# Shaping a minibinder against a Pandoraea DUF4376 protein

This site on the DUF4376 domain-containing protein from Pandoraea asks a binder to cover leucines and aromatic rings spread over a mostly helical surface, while also satisfying the tyrosine hydroxyls and charged groups among them. The starting design is a three-helix minibinder of 82 residues. All structures and binding outcomes here are computed predictions, not assay measurements.

Target sequence: MGYAINQSNGFRAVDAASDCNSDEAYYVALPSPWPPAPTLSEAQKSQNALIDSTYLTATQLDVTYTTGAGVTKTYQADCGGATGLDSQSVLLKAVTGYGLAGAVPPDFIWKSADNTLVAFTLDDLKGLYSVMLAQGSAAFAKRATLKASIAAAKTIDAVERIIWE

Starting binder: DDDEKEVKKLYKKAVQKLKDLIKFIKENFGDKLDKLEKRIEELIKQTEEDFKNYPYPPFLKPFLKVVLDFADKIKEQLEKNN

This is the structural model for those sequences.
């Protein structure tokens, strides 16, 4: 009873060394430490992926906006929907289309994150757009700063200390 | 990266297309569409400010594509009605 370990550190239990494939090495027990410590390059790749995941979440957090009439609500800021029906895509089309038309329709409303219908002017659409853009741009700049720090780090410990929070 | 290059290319194309649309309106409609021209000028200003102040390619890239699409549709509609 032992283990077959492939070149990607995948492992499976086997009865004998003869059960290993040509790309596998036989071990009576998993080597210690297991899994093997990453190289600096591997640690950097892993940390970059963590930063990218957190960055995507940060660009899509609900935003707070107060209309010109003084109504404060939060608004969804999801993006990347295949149908173009995500909150950012719908807002982009509304701001651009009504901006070119010069006005929103009478009694125009926009839906907040808690499903409340809020009276919106064209200036309110532009204001909400600006808040979403500022959030995404700030997250994008933070991502760039953290990735530069990860690239400059000289040890695995230094890499792993570079976090979003 | 590739998104930054694409956004810059889209930005230059969008601004130029909007400026060409203003020129087309002035040449073919005179001052009859002054309000539309003003709103196009405001969109150019917004696009330039967003590109300079908020270099956020995942947002700007879809925005610039929307601007290009509206510019094309407006020109097509004006050509049909001229």
């Amino acid at each position: 009873m032992g283990y077959a370990i492939n070149q990607s550190n995948g492992f499976r239990a086997v009865d004998a060394a003869s059960d290993c494939n040509s790309d596998e090495a036989y071990y009576v027990a998993l080597p210690s430490p297991w899994p093997p410590a990453p190289t600096l390059s591997e640690a950097q790749k892993s940390q970059n992926a963590l930063i990218d995941s957190t960055y995507l979440t940060a660009t899509q957090l609900d935003v707070t906006y107060t209309t010109g009439a003084g109504v404060t609500k939060t608004y969804q800021a999801d993006c990347g929907g295949a149908t173009g029906l995500d909150s950012q895509s719908v807002l982009l089309k509304a701001v651009t289309g009504y901006g070119l038309a010069g006005a929103v329709p009478p009694d125009f409303i926009w839906k907040s994150a808690d499903n409340t219908l809020v009276a919106f002017t064209l200036d309110d659409l532009k204001g909400l757009y600006s808040v979403m853009l500022a959030q995404g741009s700030a997250a994008f700049a933070k991502r760039a700063t953290l990735k530069a720090s990860i690239a400059a780090a000289k040890t695995i410990d230094a890499v792993e200390r570079i976090i979003w929070e | 990266d590739d998104d930054e290059k694409e956004v810059k290319k889209l930005y230059k194309k969008a601004v130029q297309k909007l400026k060409d649309l203003i020129k087309f309106i002035k040449e073919n409609f005179g001052d009859k569409l002054d309000k539309l021209e003003k709103r196009i000028e405001e969109l150019i200003k917004q696009t330039e400010e967003d590109f300079k102040n908020y270099p956020y390619p995942p947002f700007l890239k879809p925005f610039l594509k929307v601007v290009l699409d509206f510019a094309d549709k407006i020109k097509e509609q004006l050509e049909k009605n001229n």

Each mutant is built from and compared with the current lead, initially the starting design. Residues belong to the binder unless marked as the target's.

## p.Glu4Ala/p.Phe59Tyr/p.Phe63Val

In helix 3, Phe59 lies against target Gln88, Leu92, Tyr129 and Leu133, and Phe63 against target Leu92 and Tyr129. Glu4, in helix 1, has no stable contact. The mutant is expected to hurt binding badly, and it cannot be placed reliably on the target. Adding a hydroxyl to one ring while removing its neighbour may disrupt a shared hydrophobic patch.

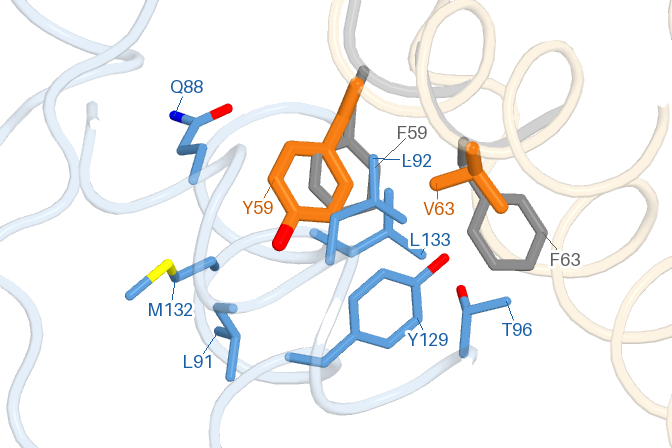
The p.Phe59Tyr/p.Phe63Val changes, with old side chains in gray, new ones in orange and target residues, including Leu92, Tyr129 and Leu133, in blue. The close-ups each come from a single predicted structure, whose polar contacts are dashed; the text goes by what most predictions agree on, which may be fewer bonds.

## p.Arg39Tyr/p.Tyr56His/p.Phe63Val

Arg39, in helix 2, hydrogen-bonds to the backbone of target Leu100. Loop residue Tyr56 touches target Tyr55, Leu133, Phe140 and their neighbours, while Phe63 meets target Leu92 and Tyr129. The combination is predicted to be strongly deleterious, with no credible binding mode. Losing the hydrogen bond or the Phe63 ring could contribute, but no change is isolated.

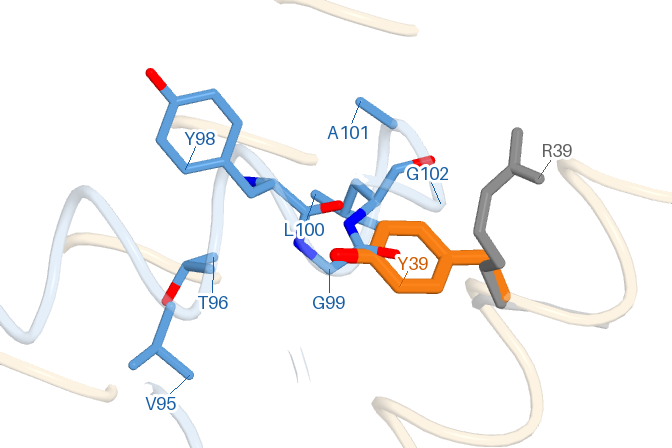
The p.Arg39Tyr change, overlaid on the earlier design's pose near target Leu100, Ala101 and Gly102.

## p.Glu42Phe/p.Phe59Met

Glu42, in helix 2, makes no lasting contact, whereas Phe59 covers target Leu92, Tyr129 and Leu133. This pair underperforms by a wide margin in silico and leaves the interface uncertain. Flexible methionine may be a poor substitute for a flat ring, although the added Phe42 could also matter.

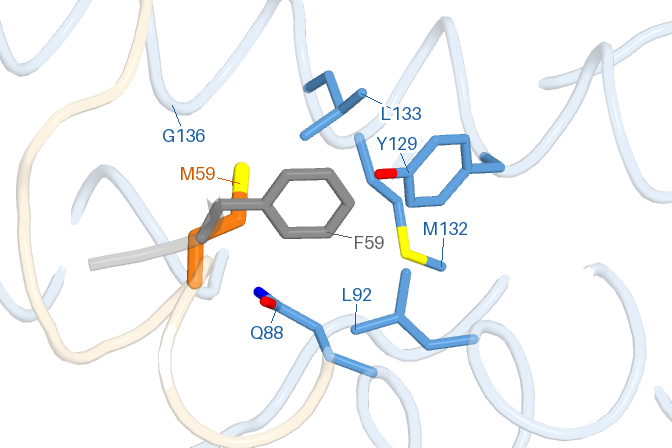
The p.Phe59Met change beside target Leu92, Tyr129 and Met132.

## p.Pro55Lys/p.Phe70Asn

Loop residue Pro55 grazes target Ser137 and Phe140, and Phe70, in helix 3, rests on target Thr96, Gly97 and Leu100. The changes are expected to reduce affinity sharply, and no dependable complex emerges. A glycine leaves room on a helix surface for a ring to lie close, and small, polar asparagine probably fills that space poorly.

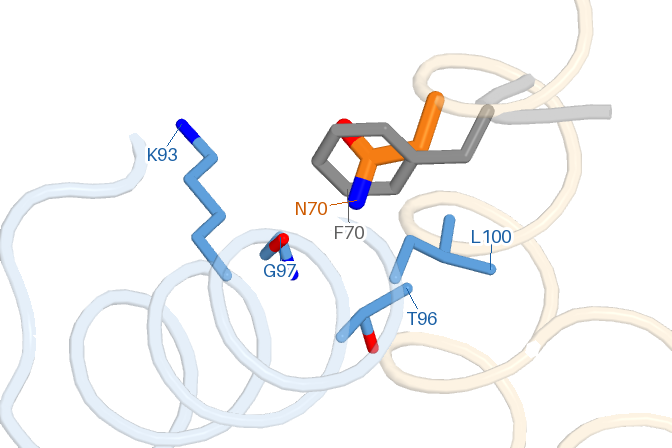
The p.Phe70Asn change facing target Thr96, Gly97 and Leu100.

## p.Phe59Leu/p.Phe63Leu

Both phenylalanines that touch target Leu92 and Tyr129 become leucine. This is predicted to diminish binding greatly, leaving the binder's position unresolved. Since leucine is also nonpolar, hydrophobicity alone seems insufficient, and at least one of these positions probably needs a ring's size or shape.

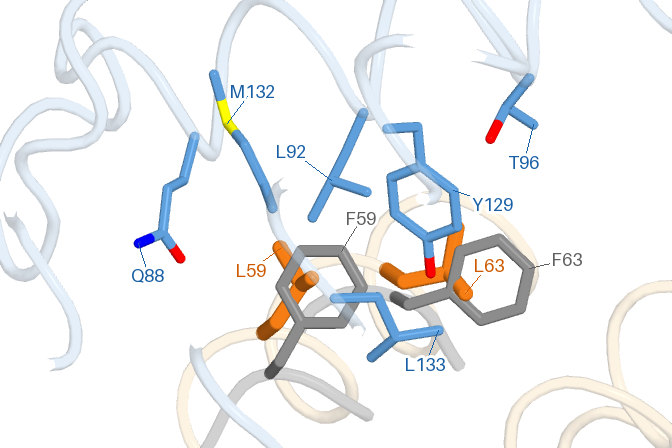
The p.Phe59Leu/p.Phe63Leu changes with target Leu92, Tyr129 and Leu133.

## p.Leu43Phe/p.Pro57Asp

Leu43, in helix 2, contacts target Leu100, and Pro57 begins helix 3 against target Phe140. In silico the mutant underperforms heavily, with no trustworthy contacts to inspect. Aspartate may be an unfavorable partner for an aromatic face, and phenylalanine may crowd position 43.

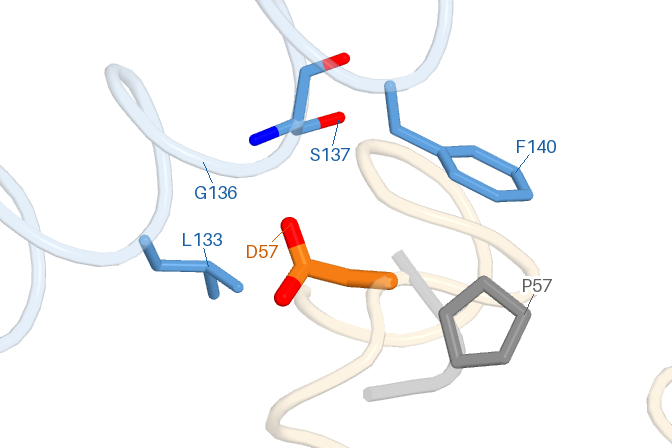
The p.Pro57Asp change, superposed on the earlier design's pose near target Ser137 and Phe140.

## p.Leu36Tyr/p.Phe59Gln

Leu36, in helix 2, only brushes target Leu100, while Phe59 sits on the patch around target Leu92 and Tyr129. The pair is expected to hurt considerably, and the binder finds no well-defined placement. A polar amide on that largely nonpolar patch is a plausible cause, though Tyr36 may share the blame.

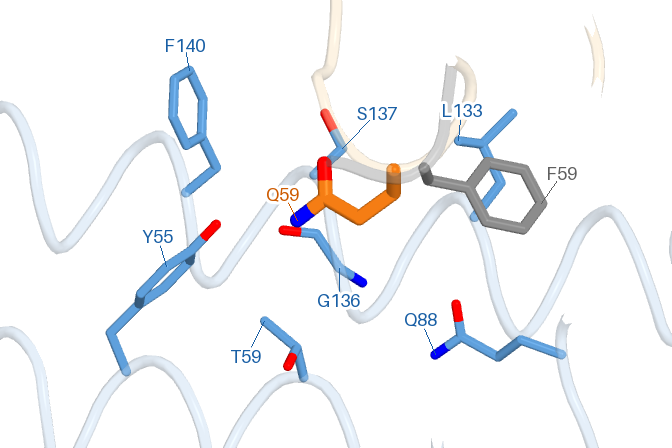
The p.Phe59Gln change, laid onto the earlier design's pose near target Gln88 and Leu133.

## p.Glu4His/p.Asp50Lys

Asp50, in helix 2, hydrogen-bonds to target Tyr129 and touches target Leu133. Glu4 has no regular partner. The predicted effect is severely deleterious, and the bound arrangement becomes uncertain. A carboxylate can accept a hydrogen bond from a tyrosine hydroxyl, which charged lysine cannot, so this anchor is probably lost.

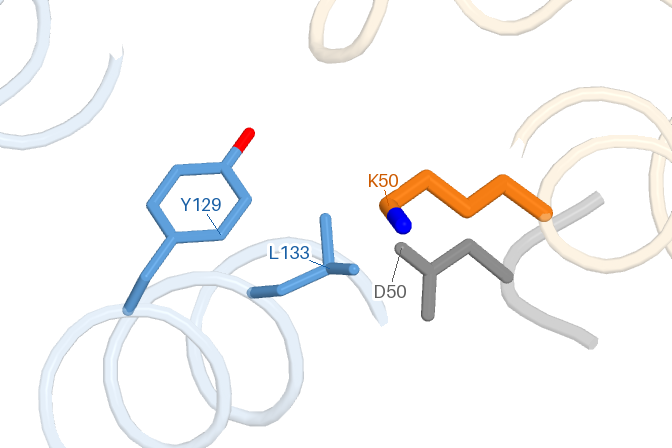
The p.Asp50Lys change next to target Tyr129 and Leu133.

## p.Glu42Asp/p.Gln46Glu/p.Tyr56Leu

In helix 2, Glu42 lacks a stable contact and Gln46 skims target Val95 and Tyr129. Tyr56 touches target Tyr55, Thr59 and the helix face from target Leu133 to Phe140. Together the changes are expected to reduce affinity substantially, and they yield no reliable complex. Leucine removes hydrogen-bonding capacity at position 56 and Glu46 adds charge near the interface, so either could be responsible.

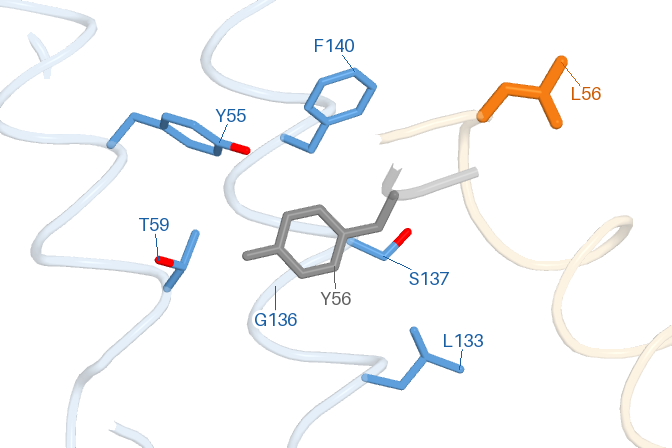
The p.Tyr56Leu change, overlaid on the earlier design's pose among target Tyr55, Leu133 and Phe140.

## p.Gln46Trp/p.Ile74Phe

Gln46 lightly touches target Val95 and Tyr129, and Ile74, in helix 3, meets target Leu100. Enlarging both is predicted to diminish binding markedly. No convincing interface remains, perhaps because the extra bulk keeps the helices from settling against the target.

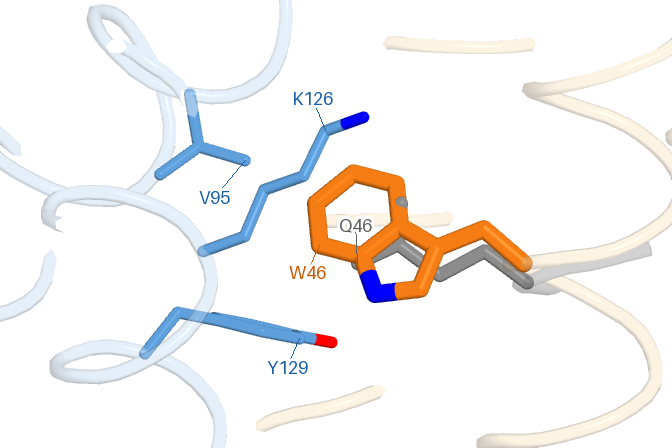
The p.Gln46Trp change near target Val95, Lys126 and Tyr129.

## p.Tyr54Asn/p.Tyr56Asn/p.Lys75Ile

In the loop, Tyr54 lies on target Leu133, Ala134 and Ser137, and Tyr56 covers the surface around target Tyr55 and Phe140. Lys75, in helix 3, has no lasting contact. The mutant outperforms the starting design in silico and becomes the current lead.

Asn54 still touches target Leu133, while Asn56 hydrogen-bonds to target Tyr55 and sits against target Gly136. Ile75 gains no stable contact. Pro55 now meets target Phe140, Pro58 target Tyr55 and Pro62 target Leu92, although Ile74 leaves target Leu100. The smaller loop side chains may let this end of the binder settle closer, but the credit cannot be divided among the changes.

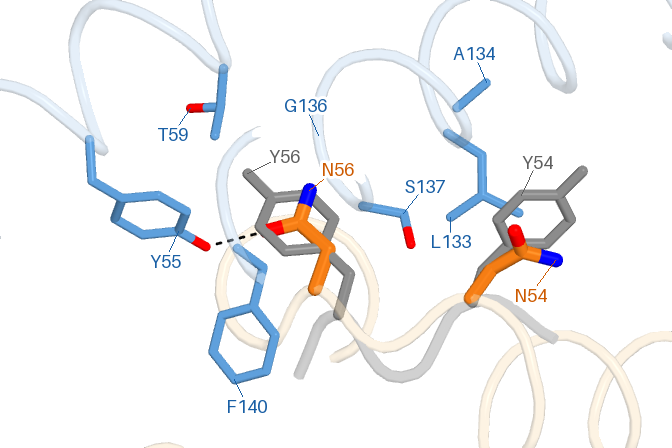
The p.Tyr54Asn/p.Tyr56Asn changes with target Tyr55, Leu133, Gly136 and Phe140.

## p.Gln46Pro/p.Asp50Asn/p.Phe59Met

These positions surround target Tyr129: Gln46 grazes it, Asp50 hydrogen-bonds to it and Phe59 presses against it. The mutant is predicted to be highly deleterious and has no clear binding mode. Proline may distort helix 2, neutral asparagine may weaken the hydrogen bond, and methionine again removes the ring.

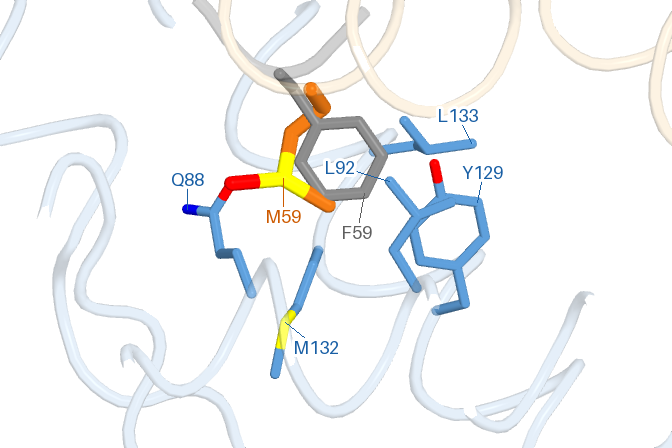
The p.Phe59Met change among target Leu92, Tyr129 and Leu133.

## p.Lys8Glu/p.Lys13Glu

Both lysines sit in helix 1, and neither contacts the target consistently. Reversing their charges is expected to help, and the pair joins the current lead. The glutamates make no stable target contact either, so contacts do not explain the gain. Altered overall charge or helix stability is a possibility.

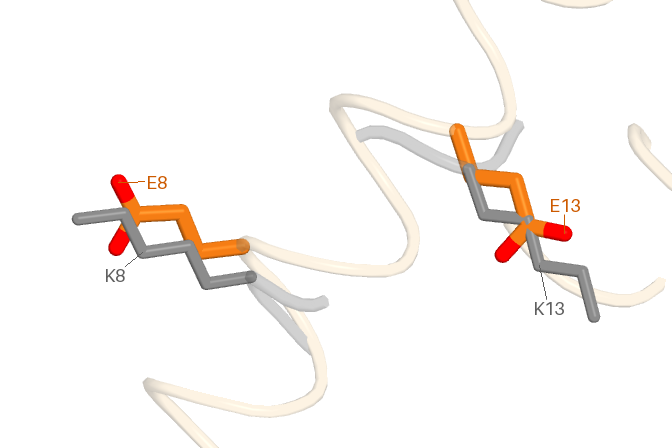
The p.Lys8Glu/p.Lys13Glu changes, with no target residue close enough to draw.

## p.Pro55Val/p.Leu60Gln

Pro55 rests on target Phe140 in the current lead, and Leu60, in helix 3, just reaches target Leu133. The mutant underperforms drastically in silico and cannot be positioned with confidence. Removing proline may loosen the loop, while glutamine brings polarity to the edge of the hydrophobic patch.

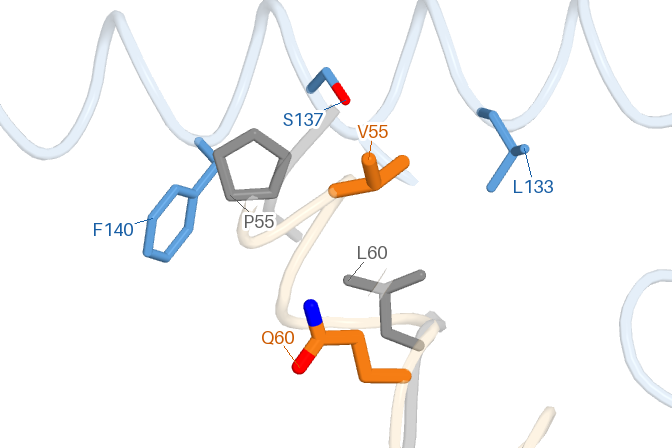
The p.Pro55Val/p.Leu60Gln changes beside target Leu133, Ser137 and Phe140.

## p.Pro58Phe/p.Pro62Lys

In helix 3, Pro58 touches target Tyr55 and Pro62 touches target Leu92. Replacing them is predicted to boost binding, making this mutant the current lead.

Phe58 hydrogen-bonds through its backbone to target Tyr55 and spreads over target Tyr55, Leu56, Thr59, Gln60, Cys79 and Gln88. Lys62 contacts target Cys79 and forms a salt bridge with target Asp86. Leu60 settles on target Leu133. Asn56 gains target Ser137, but loses its contact with target Phe140 and a hydrogen bond to the backbone of target Gly136. Broader packing, the charge pair and a backbone NH that proline lacks could all contribute.

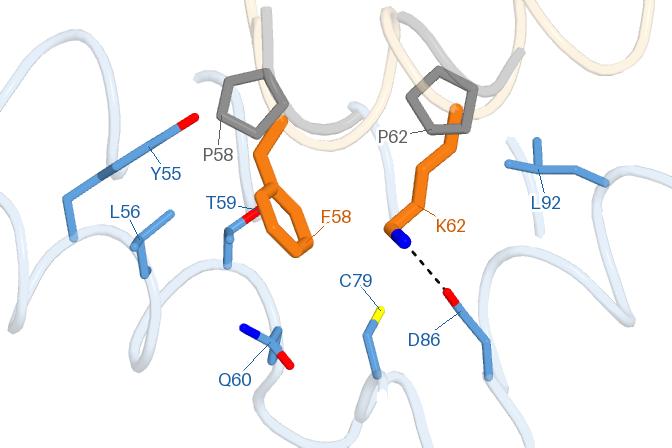
The p.Pro58Phe/p.Pro62Lys changes with target Tyr55, Thr59, Cys79 and Asp86.

## p.Asp1Met/p.Leu43Val

In the current lead, N-terminal Asp1 forms a salt bridge with target Arg143, and Leu43 touches target Leu100. The changes are expected to reduce affinity greatly. Val43 still reaches target Leu100, but Met1 has no stable partner. Pro55 and Phe58 lose their backbone hydrogen bonds to target Ser137 and Tyr55, respectively, and Asn56 leaves target Ser137. The missing salt bridge or the shorter side chain at position 43 may shift how the binder sits.

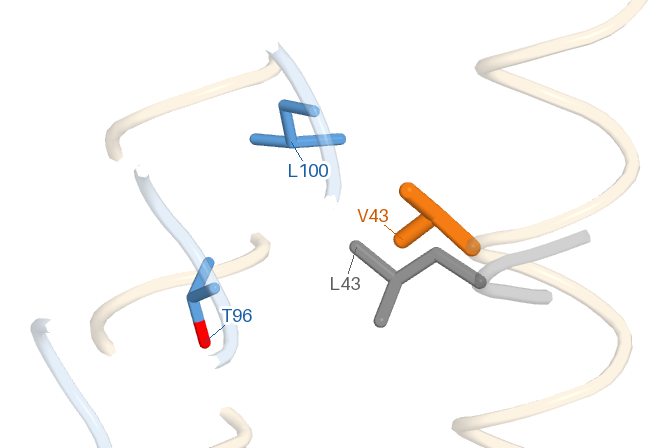
The p.Leu43Val change facing target Thr96 and Leu100.

## p.Glu4Gln/p.Arg39Glu/p.Phe59Asn

Glu4 now lies against target Phe140, Arg39 hydrogen-bonds to the backbone of target Leu100, and Phe59 covers target Gln88, Leu92, Tyr129, Met132 and Leu133. This set is predicted to diminish binding severely, with no dependable placement. Glutamate cannot replace arginine as a hydrogen-bond donor, and asparagine offers little nonpolar surface, so either loss could explain the result.

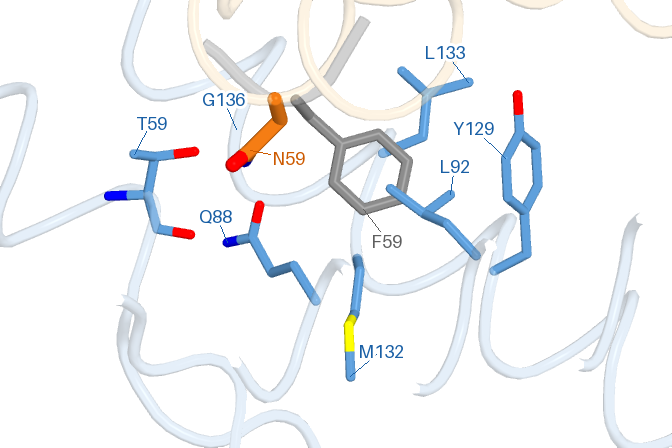
The p.Phe59Asn change, superposed on the earlier design's pose near target Leu92, Tyr129 and Met132.

## The resulting design

The best design overall carries p.Lys8Glu/p.Lys13Glu/p.Tyr54Asn/p.Tyr56Asn/p.Pro58Phe/p.Pro62Lys/p.Lys75Ile. It far outperforms the starting design in silico, and its interface is predicted with confidence.

Final binder: DDDEKEVEKLYKEAVQKLKDLIKFIKENFGDKLDKLEKRIEELIKQTEEDFKNNPNPFFLKKFLKVVLDFADKIIEQLEKNN

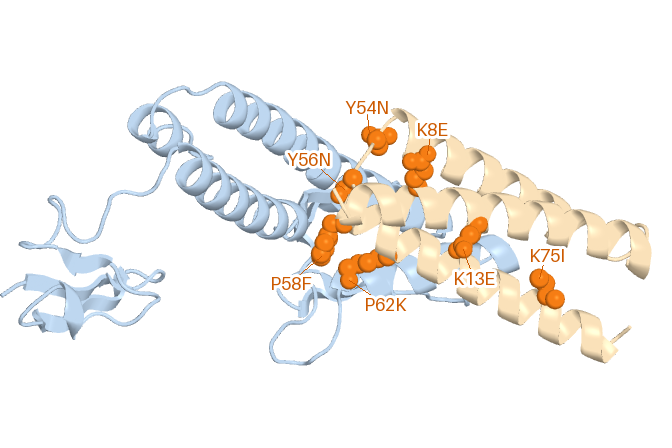
The final complex, with the target in pale blue, the binder in pale orange and side chains that differ from the start as orange spheres.

## What this target wants from a binder

The predictions favor an aromatic face on helix 3: Phe59 and Phe63 over target Leu92 and Tyr129, Phe70 over target Gly97, and Phe58 beside target Tyr55. Smaller nonpolar residues complete the cover, with Val66 on target Thr96, Leu43 on target Leu100, and Pro55 and Pro57 on target Phe140.

Around this core, they favor matched polar partners: Arg39 for the backbone of target Leu100, Asp50 for target Tyr129, Asn56 for target Tyr55, Lys62 for target Asp86 and Asp1 for target Arg143. Compact amides at positions 54 and 56 and glutamates at 8 and 13 also accompany predicted gains.

Every mutant that replaces Phe59 or Phe63 fares much worse in silico, even with conservative substitutes. The predictions also argue against removing the polar anchors, putting polar groups at positions 57, 60 or 70, and adding bulky rings at 43, 46 or 74. Because every mutant combines changes, these preferences for individual positions remain inferences.